Client: The target is a viral histone-like protein from Pseudomonadota, possibly a single domain of it. The site spans a helical surface, a strand and adjoining loops.

Target sequence: MTKQQLIAILSEKTGSSKVDVLRFMDALEQTIREELVNGGELTLASTGKFKVKDTAARNGRNPKTGETVLIPAKRKVVFTPIKALKDAVAG

The starting minibinder, 68 residues long: MEREVERIRRRAEEIARRTGSYFAELIAAHARILLRRIRRGEAERSPSFRRIIREFLETSPTFLKNLS

Predicted complex (target, then binder):
């Protein structure tokens, strides 16, 4: 499904123009991005939850050389679907 | 700006409770995030945040009318 197809579907479901749907979607996407960049969480009640997971830096070993290597800290986005959605997809 | 977003949040929450509309709950969730940032003063400091608020205010009432 393309963005244009989704916009058309949402326009029909909401009765709003495609231009207004695009403006709403862009603002929502920017809100989601900014919330997650700041380490927040976002729940979509019928879909699931976005959140950010932090992993601390630590030392590891190169198994071929035995040399100590730094495994750097990282942040990643995690999405957890609600159970009802997972069950519906699995069928 | 804050008062308008608050009005939309209340209406969206009412429509979501009454109808179960997931899109109305999405609008409400968006409004709650915007209000938190407005109350922290971000609208005075950030033109890009003011643009997000303006787009929300210009589009959401029509969506809610159609979902009600």
């Amino acid at each position: 499904m393309t963005k244009q197809q989704l916009i058309a579907i949402l326009s029909e479901k909401t009765g709003s123009s495609k231009v207004d749907v695009l403006r709403f979607m862009d603002a929502l996407e920017q809100t989601i991005r900014e919330e997650l960049v700041n380490g927040g969480e976002l729940t979509l009640a019928s879909t699931g939850k976005f959140k950010v997971k932090d992993t601390a830096a630590r030392n590891g070993r190169n198994p071929k050389t035995g040399e100590t290597v730094l495994i750097p800290a990282k942040r990643k986005v995690v999405f957890t679907p609600i159970k009802a959605l997972k069950d519906a997809v699995a069928g | 700006m804050e008062r308008e977003v608050e009005r939309i949040r209340r209406r969206a929450e009412e429509i979501a409770r009454r109808t179960g509309s997931y899109f109305a709950e999405l609008i409400a969730a968006h409004a709650r995030i915007l209000l938190r940032r407005i109350r922290r003063g971000e609208a005075e400091r950030s033109p890009s945040f003011r643009r997000i608020i303006r787009e929300f205010l210009e589009t959401s009432p029509t969506f809610l009318k159609n979902l009600s």

Consultant: Every structure and effect on binding here comes from computation, not measurement. Each design is built from, and compared with, the best so far, which we call the template.

Client: What do F56→H and F63→Y do in the binder's third helix?

Consultant: The design is predicted to bind more weakly. Both rings become more polar, but neither design nor template has a reliable placement on the target, so contacts cannot explain the result.

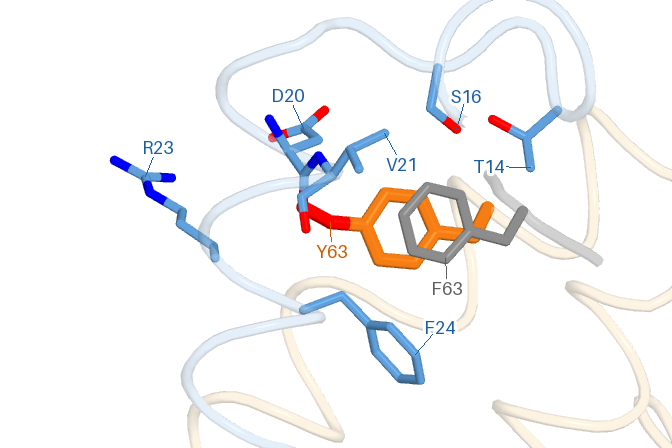
F63→Y is shown with the old side chain gray, the new one orange, and target T14, S16, D20, V21, R23 and F24 blue. Dashes in these pictures mark polar contacts in a single prediction; the text counts only contacts that most of the models share.

Client: And E55→D, in the same helix?

Consultant: Predicted binding is about the same, so the template stays. The side chain shortens but keeps its charge, and the pose remains uncertain.

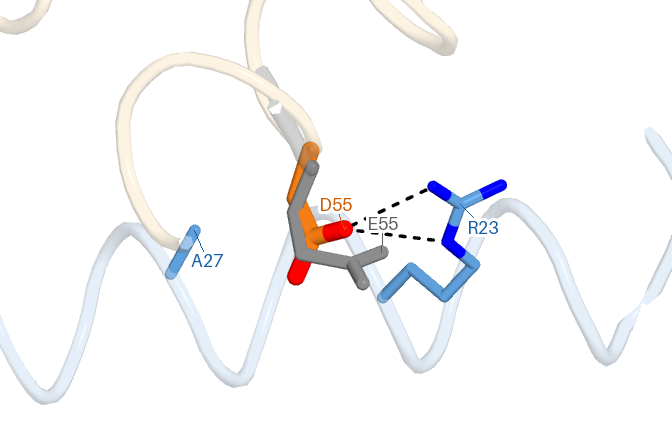
E55→D is shown with target R23 and A27.

Client: What about L26→H and I33→S, in the second helix?

Consultant: This is expected to be a weaker binder. Two hydrophobic side chains turn polar, which might cost packing, though there is no dependable pose to show where.

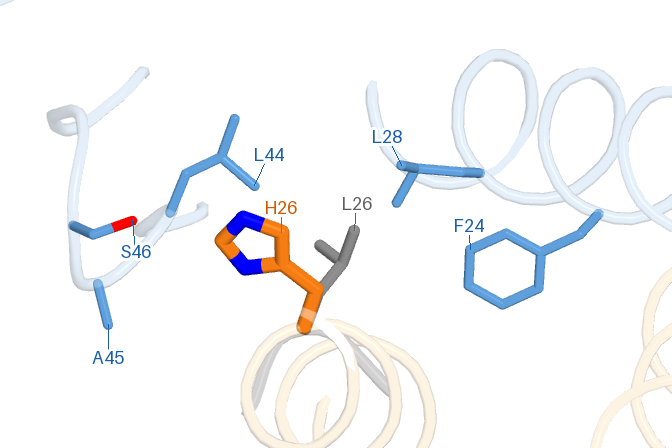
L26→H appears with target F24, L28, L44, A45 and S46.

Client: How does E55→Y fare?

Consultant: It is predicted to bind about as tightly as the template and is not kept. Trading the acid for an aromatic ring leaves the placement unresolved.

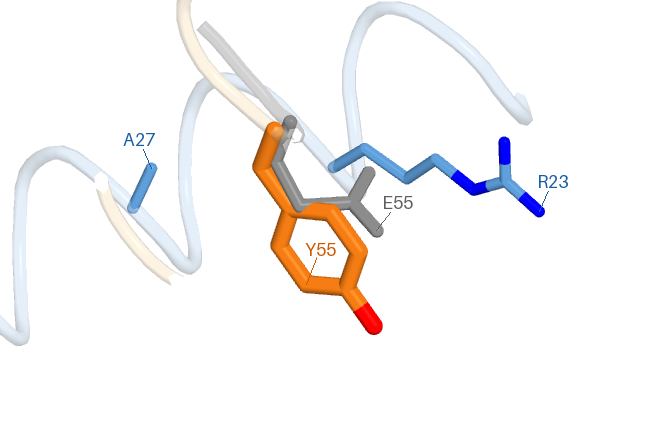
E55→Y appears with target R23 and A27.

Client: And L26→A with S48→R?

Consultant: The pair is predicted to bind more weakly. The second helix loses nonpolar bulk and the third gains a positive charge, but their effects cannot be separated.

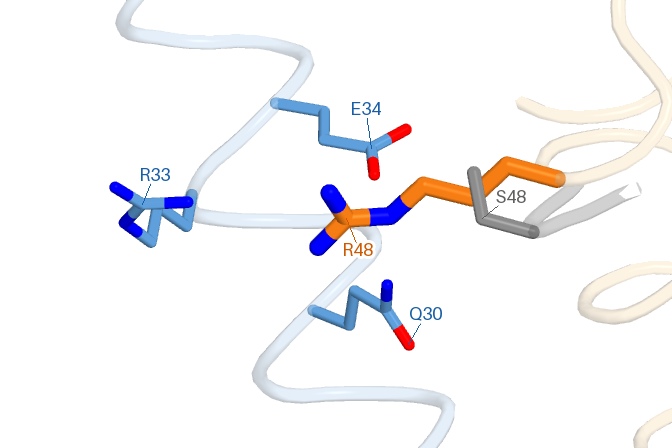
S48→R is drawn with target Q30, R33 and E34.

Client: What comes of E25→W, L34→N and F63→L?

Consultant: A weaker binder is expected. Asparagine suits helices less well than leucine, so the second helix may suffer, though no trustworthy contacts support an explanation.

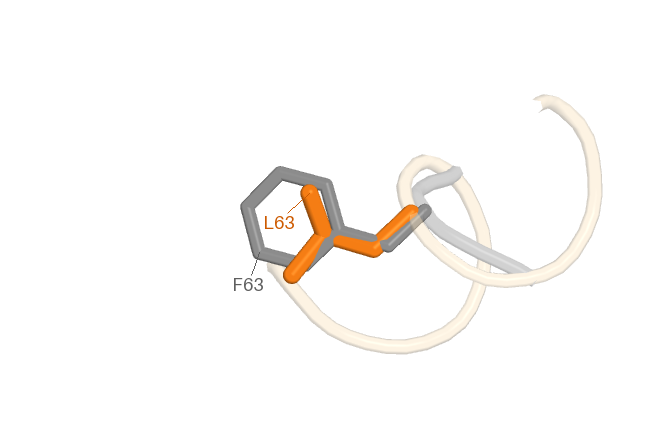
F63→L is shown with the old binder laid onto the new pose and no target residue near enough to draw.

Client: What about F63→N and N66→Q, late in the third helix?

Consultant: This design is predicted to bind more weakly. A large ring becomes a small amide, and an existing amide lengthens. Their partners, if any, are unclear.

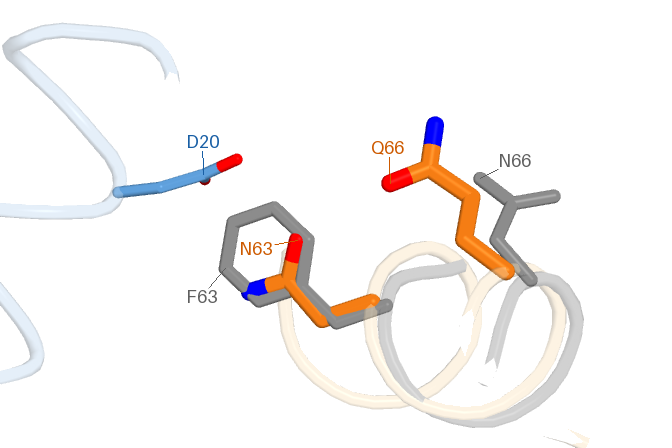
F63→N and N66→Q appear with target D20, the old binder laid onto the new pose.

Client: And R36→Y with F63→M?

Consultant: That is expected to be a weaker binder. The second helix loses a charge and the third swaps a ring for a flexible chain, again without a settled pose.

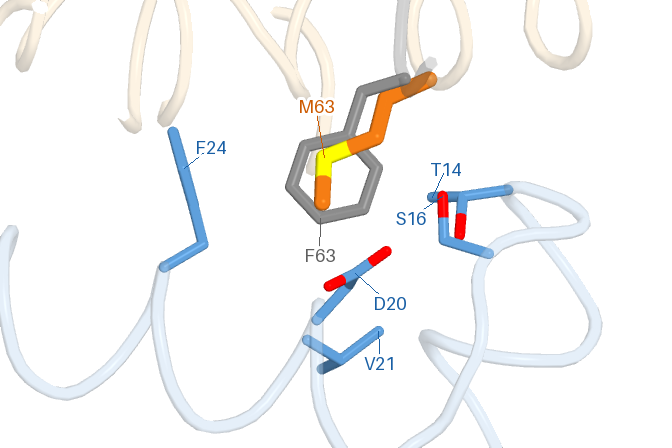
F63→M is drawn with target T14, S16, D20, V21 and F24.

Client: How about E25→W, I52→S and F63→Q?

Consultant: The combination is predicted to bind more weakly. The second helix gains a bulky ring while the third loses two hydrophobic groups, perhaps at a cost to folding or docking.

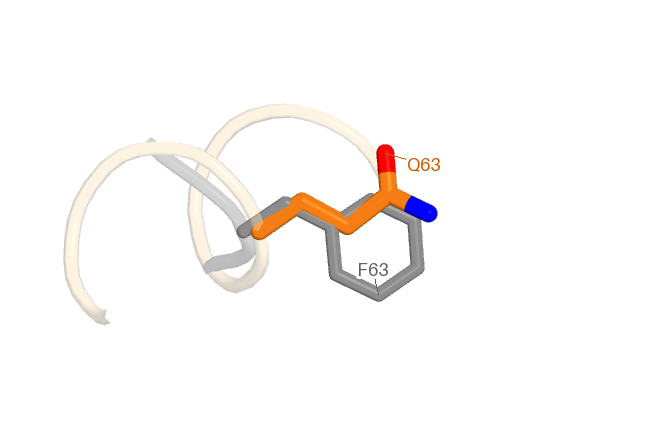
F63→Q is shown with the old binder laid onto the new pose and no target residue within drawing range.

Client: What does S60→M do alone?

Consultant: It gives what is expected to be a weaker binder. Methionine may be too large for this third-helix position, but the uncertain pose makes that a guess.

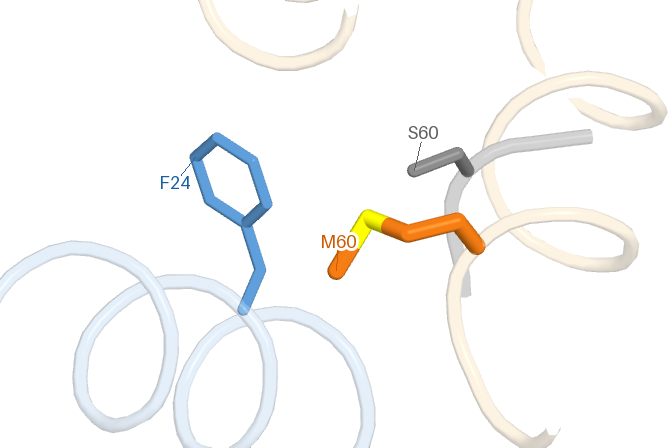
S60→M appears with target F24.

Client: And R36→E, E58→D and N66→H?

Consultant: The design is predicted to bind more weakly. A charge reverses in the second helix alongside two milder third-helix changes, and no reliable contacts say which matters.

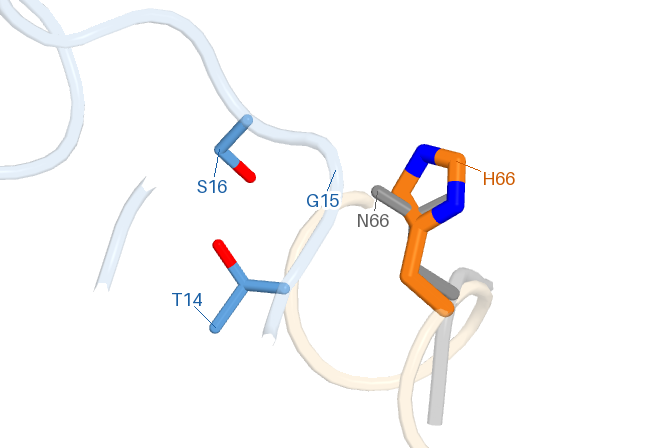
N66→H is drawn with target T14, G15 and S16.

Client: What about H30→F, in the second helix?

Consultant: It is predicted to bind far more tightly and becomes the template. Where the histidine version has no clear placement, the binder now docks with F30 against target F24, A27, L28 and T31. These form a largely nonpolar patch along one face of a helix. Histidine's ring nitrogens need hydrogen-bond partners when buried, whereas phenylalanine needs none, which probably lets it anchor the interface.

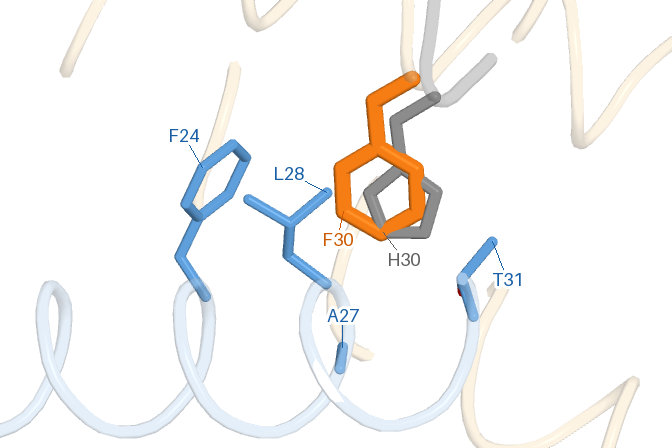
H30→F is shown with target F24, A27, L28 and T31.

Client: On that template, what do R37→M, E55→R and F63→S do?

Consultant: The result is expected to be a far weaker binder. In the template, binder R37 forms a salt bridge with target E34, binder E55 pairs with target R23, and binder F63 rests against target S16, D20, V21 and F24. With the changes, the defined pose is lost. Removing one charge, reversing another and stripping away a ring could each contribute.

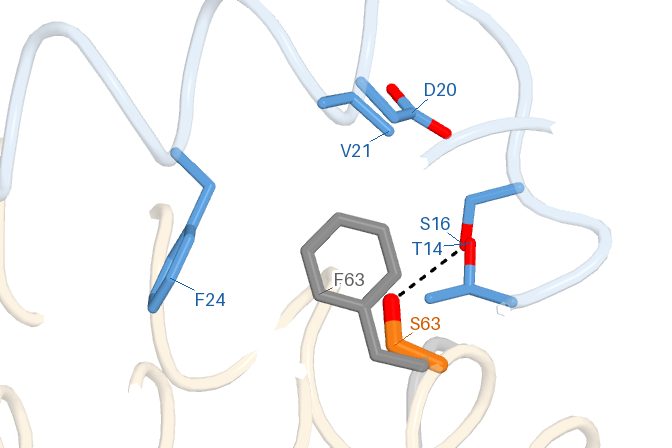
F63→S appears with target T14, S16, D20, V21 and F24.

Client: And I52→W, T59→D and F63→Q, all in the third helix?

Consultant: This design is predicted to bind far more weakly. Beforehand, binder I52 meets target Q30, binder T59 meets target D20, and binder F63 covers the patch around target V21. Afterwards, no placement is convincing. Tryptophan may crowd the interface, aspartate may repel target D20, and glutamine probably suits the nonpolar patch poorly.

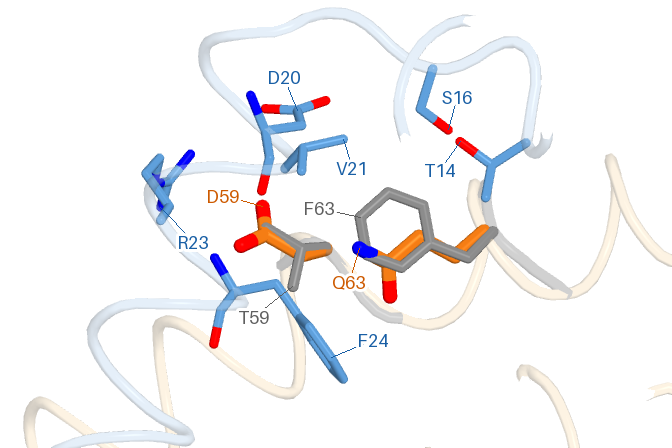
F63→Q and T59→D appear with target T14, S16, D20, V21, R23 and F24, the variant laid onto the template's pose.

Client: What about S48→E, E55→D and F63→M, along that same helix?

Consultant: This is expected to be a stronger binder, and all three changes carry forward. Binder S48 only grazes target Q30, and E48 has no consistent partner here. Binder D55 keeps the salt bridge to target R23 but loses glutamate's packing against it. Binder M63 still covers target S16, V21 and F24, while exchanging target D20 for T14.

Elsewhere, binder F23 gains contact with target L10, and binder E58 with target R23, suggesting a small adjustment in fit. No single change earns the credit: on the starting design, E55→D is neutral and F63→M belongs to a losing pair.

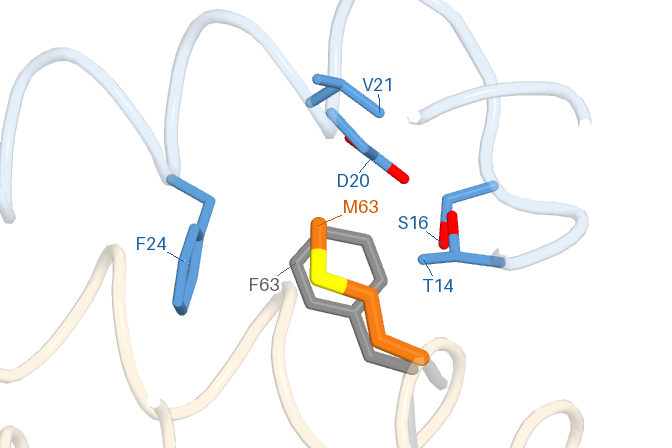
F63→M is shown with target T14, S16, D20, V21 and F24.

Client: How do R36→K and T59→L fare?

Consultant: The design is predicted to bind more tightly and becomes the template. Binder K36 preserves arginine's salt bridge to target E35. Binder L59 lies against target D20, R23 and F24, as threonine does, but may better match the ring and the hydrocarbon portion of the arginine. Binder E25 also gains hydrogen bonds to target S46, including its backbone, while binder E58 stops packing against target R23. Either change could be responsible.

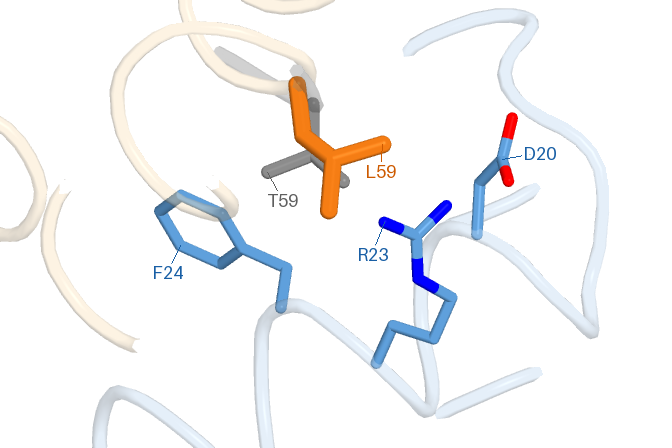
T59→L is drawn with target D20, R23 and F24.

Client: And L26→V, F56→L and S68→Q?

Consultant: A stronger binder is expected, so these join the template. Binder V26 keeps leucine's contact with target L28, and binder L56 keeps phenylalanine's contact with target F24. At the binder's tail, neither S68 nor Q68 engages the target steadily. Smaller hydrophobic side chains may let the helices seat more comfortably, but the unchanged partners do not explain the gain.

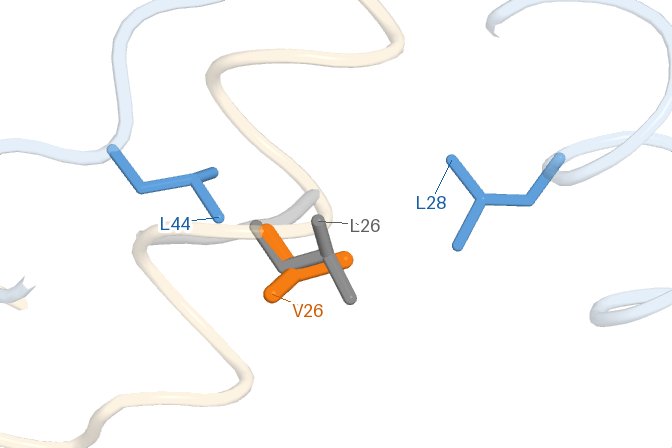
L26→V appears with target L28 and L44.

Client: What do A29→T and K36→H do in the second helix?

Consultant: The design is predicted to bind far more weakly and is dropped. Binder A29 just brushes the strand at target L42, T43 and L44, whereas T29 hydrogen-bonds to the backbone of target A45. Binder H36, probably mostly uncharged, loses the salt bridge to target E35. Binder E25 also loses its hydrogen bonds and packing with target S46, while binder Y22 picks up target A45 and T47. The new contacts apparently fail to repay the losses, though neither change is isolated.

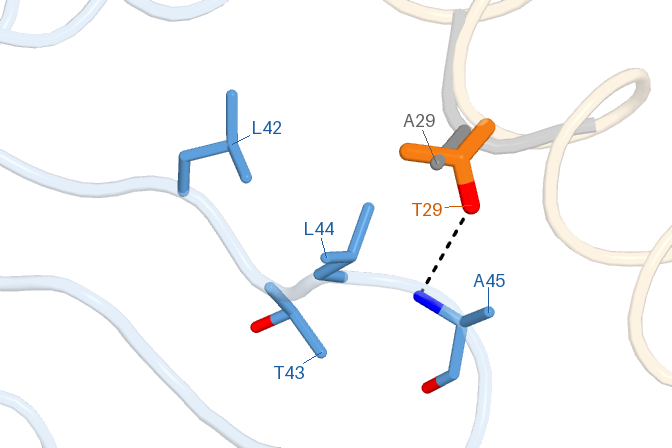
A29→T is shown with target L42, T43, L44 and A45.

Client: Which design is best overall?

Consultant: The one carrying L26→V, H30→F, R36→K, S48→E, E55→D, F56→L, T59→L, F63→M and S68→Q. It is predicted to bind far more tightly than the start, with a confidently modelled interface.

Its sequence: MEREVERIRRRAEEIARRTGSYFAEVIAAFARILLKRIRRGEAERSPEFRRIIRDLLELSPTMLKNLQ

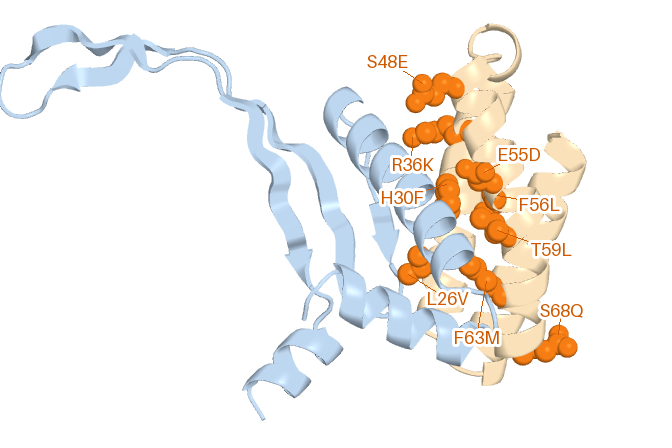
The whole complex shows the target in pale blue and the binder in pale orange, with side chains that differ from the start as orange spheres.

Client: So what does this target want from a binder?

Consultant: The predictions favor a hydrophobic center around target F24 and L28. Phenylalanine at binder position 30 has the clearest support, since that change alone brings a large gain. Binder F23, V26, I27, L56, L59 and M63 surround it with nonpolar surface, although the changes among these are supported only in combination.

Around that center, they favor complementary charges: binder K36 and R37 opposite target E35 and E34, and binder D55 and E58 both paired with target R23 in the final model. Hydrogen bonds line the rim, from binder E25, E48 and N66 to target S46, Q30 and the T14 backbone, respectively.

The combined changes suggest avoiding polar replacements at binder position 63, an acid at 59, a positive charge at 55, loss of the positive charge at 36 or 37, and possibly extra bulk at 29 beside the target's strand.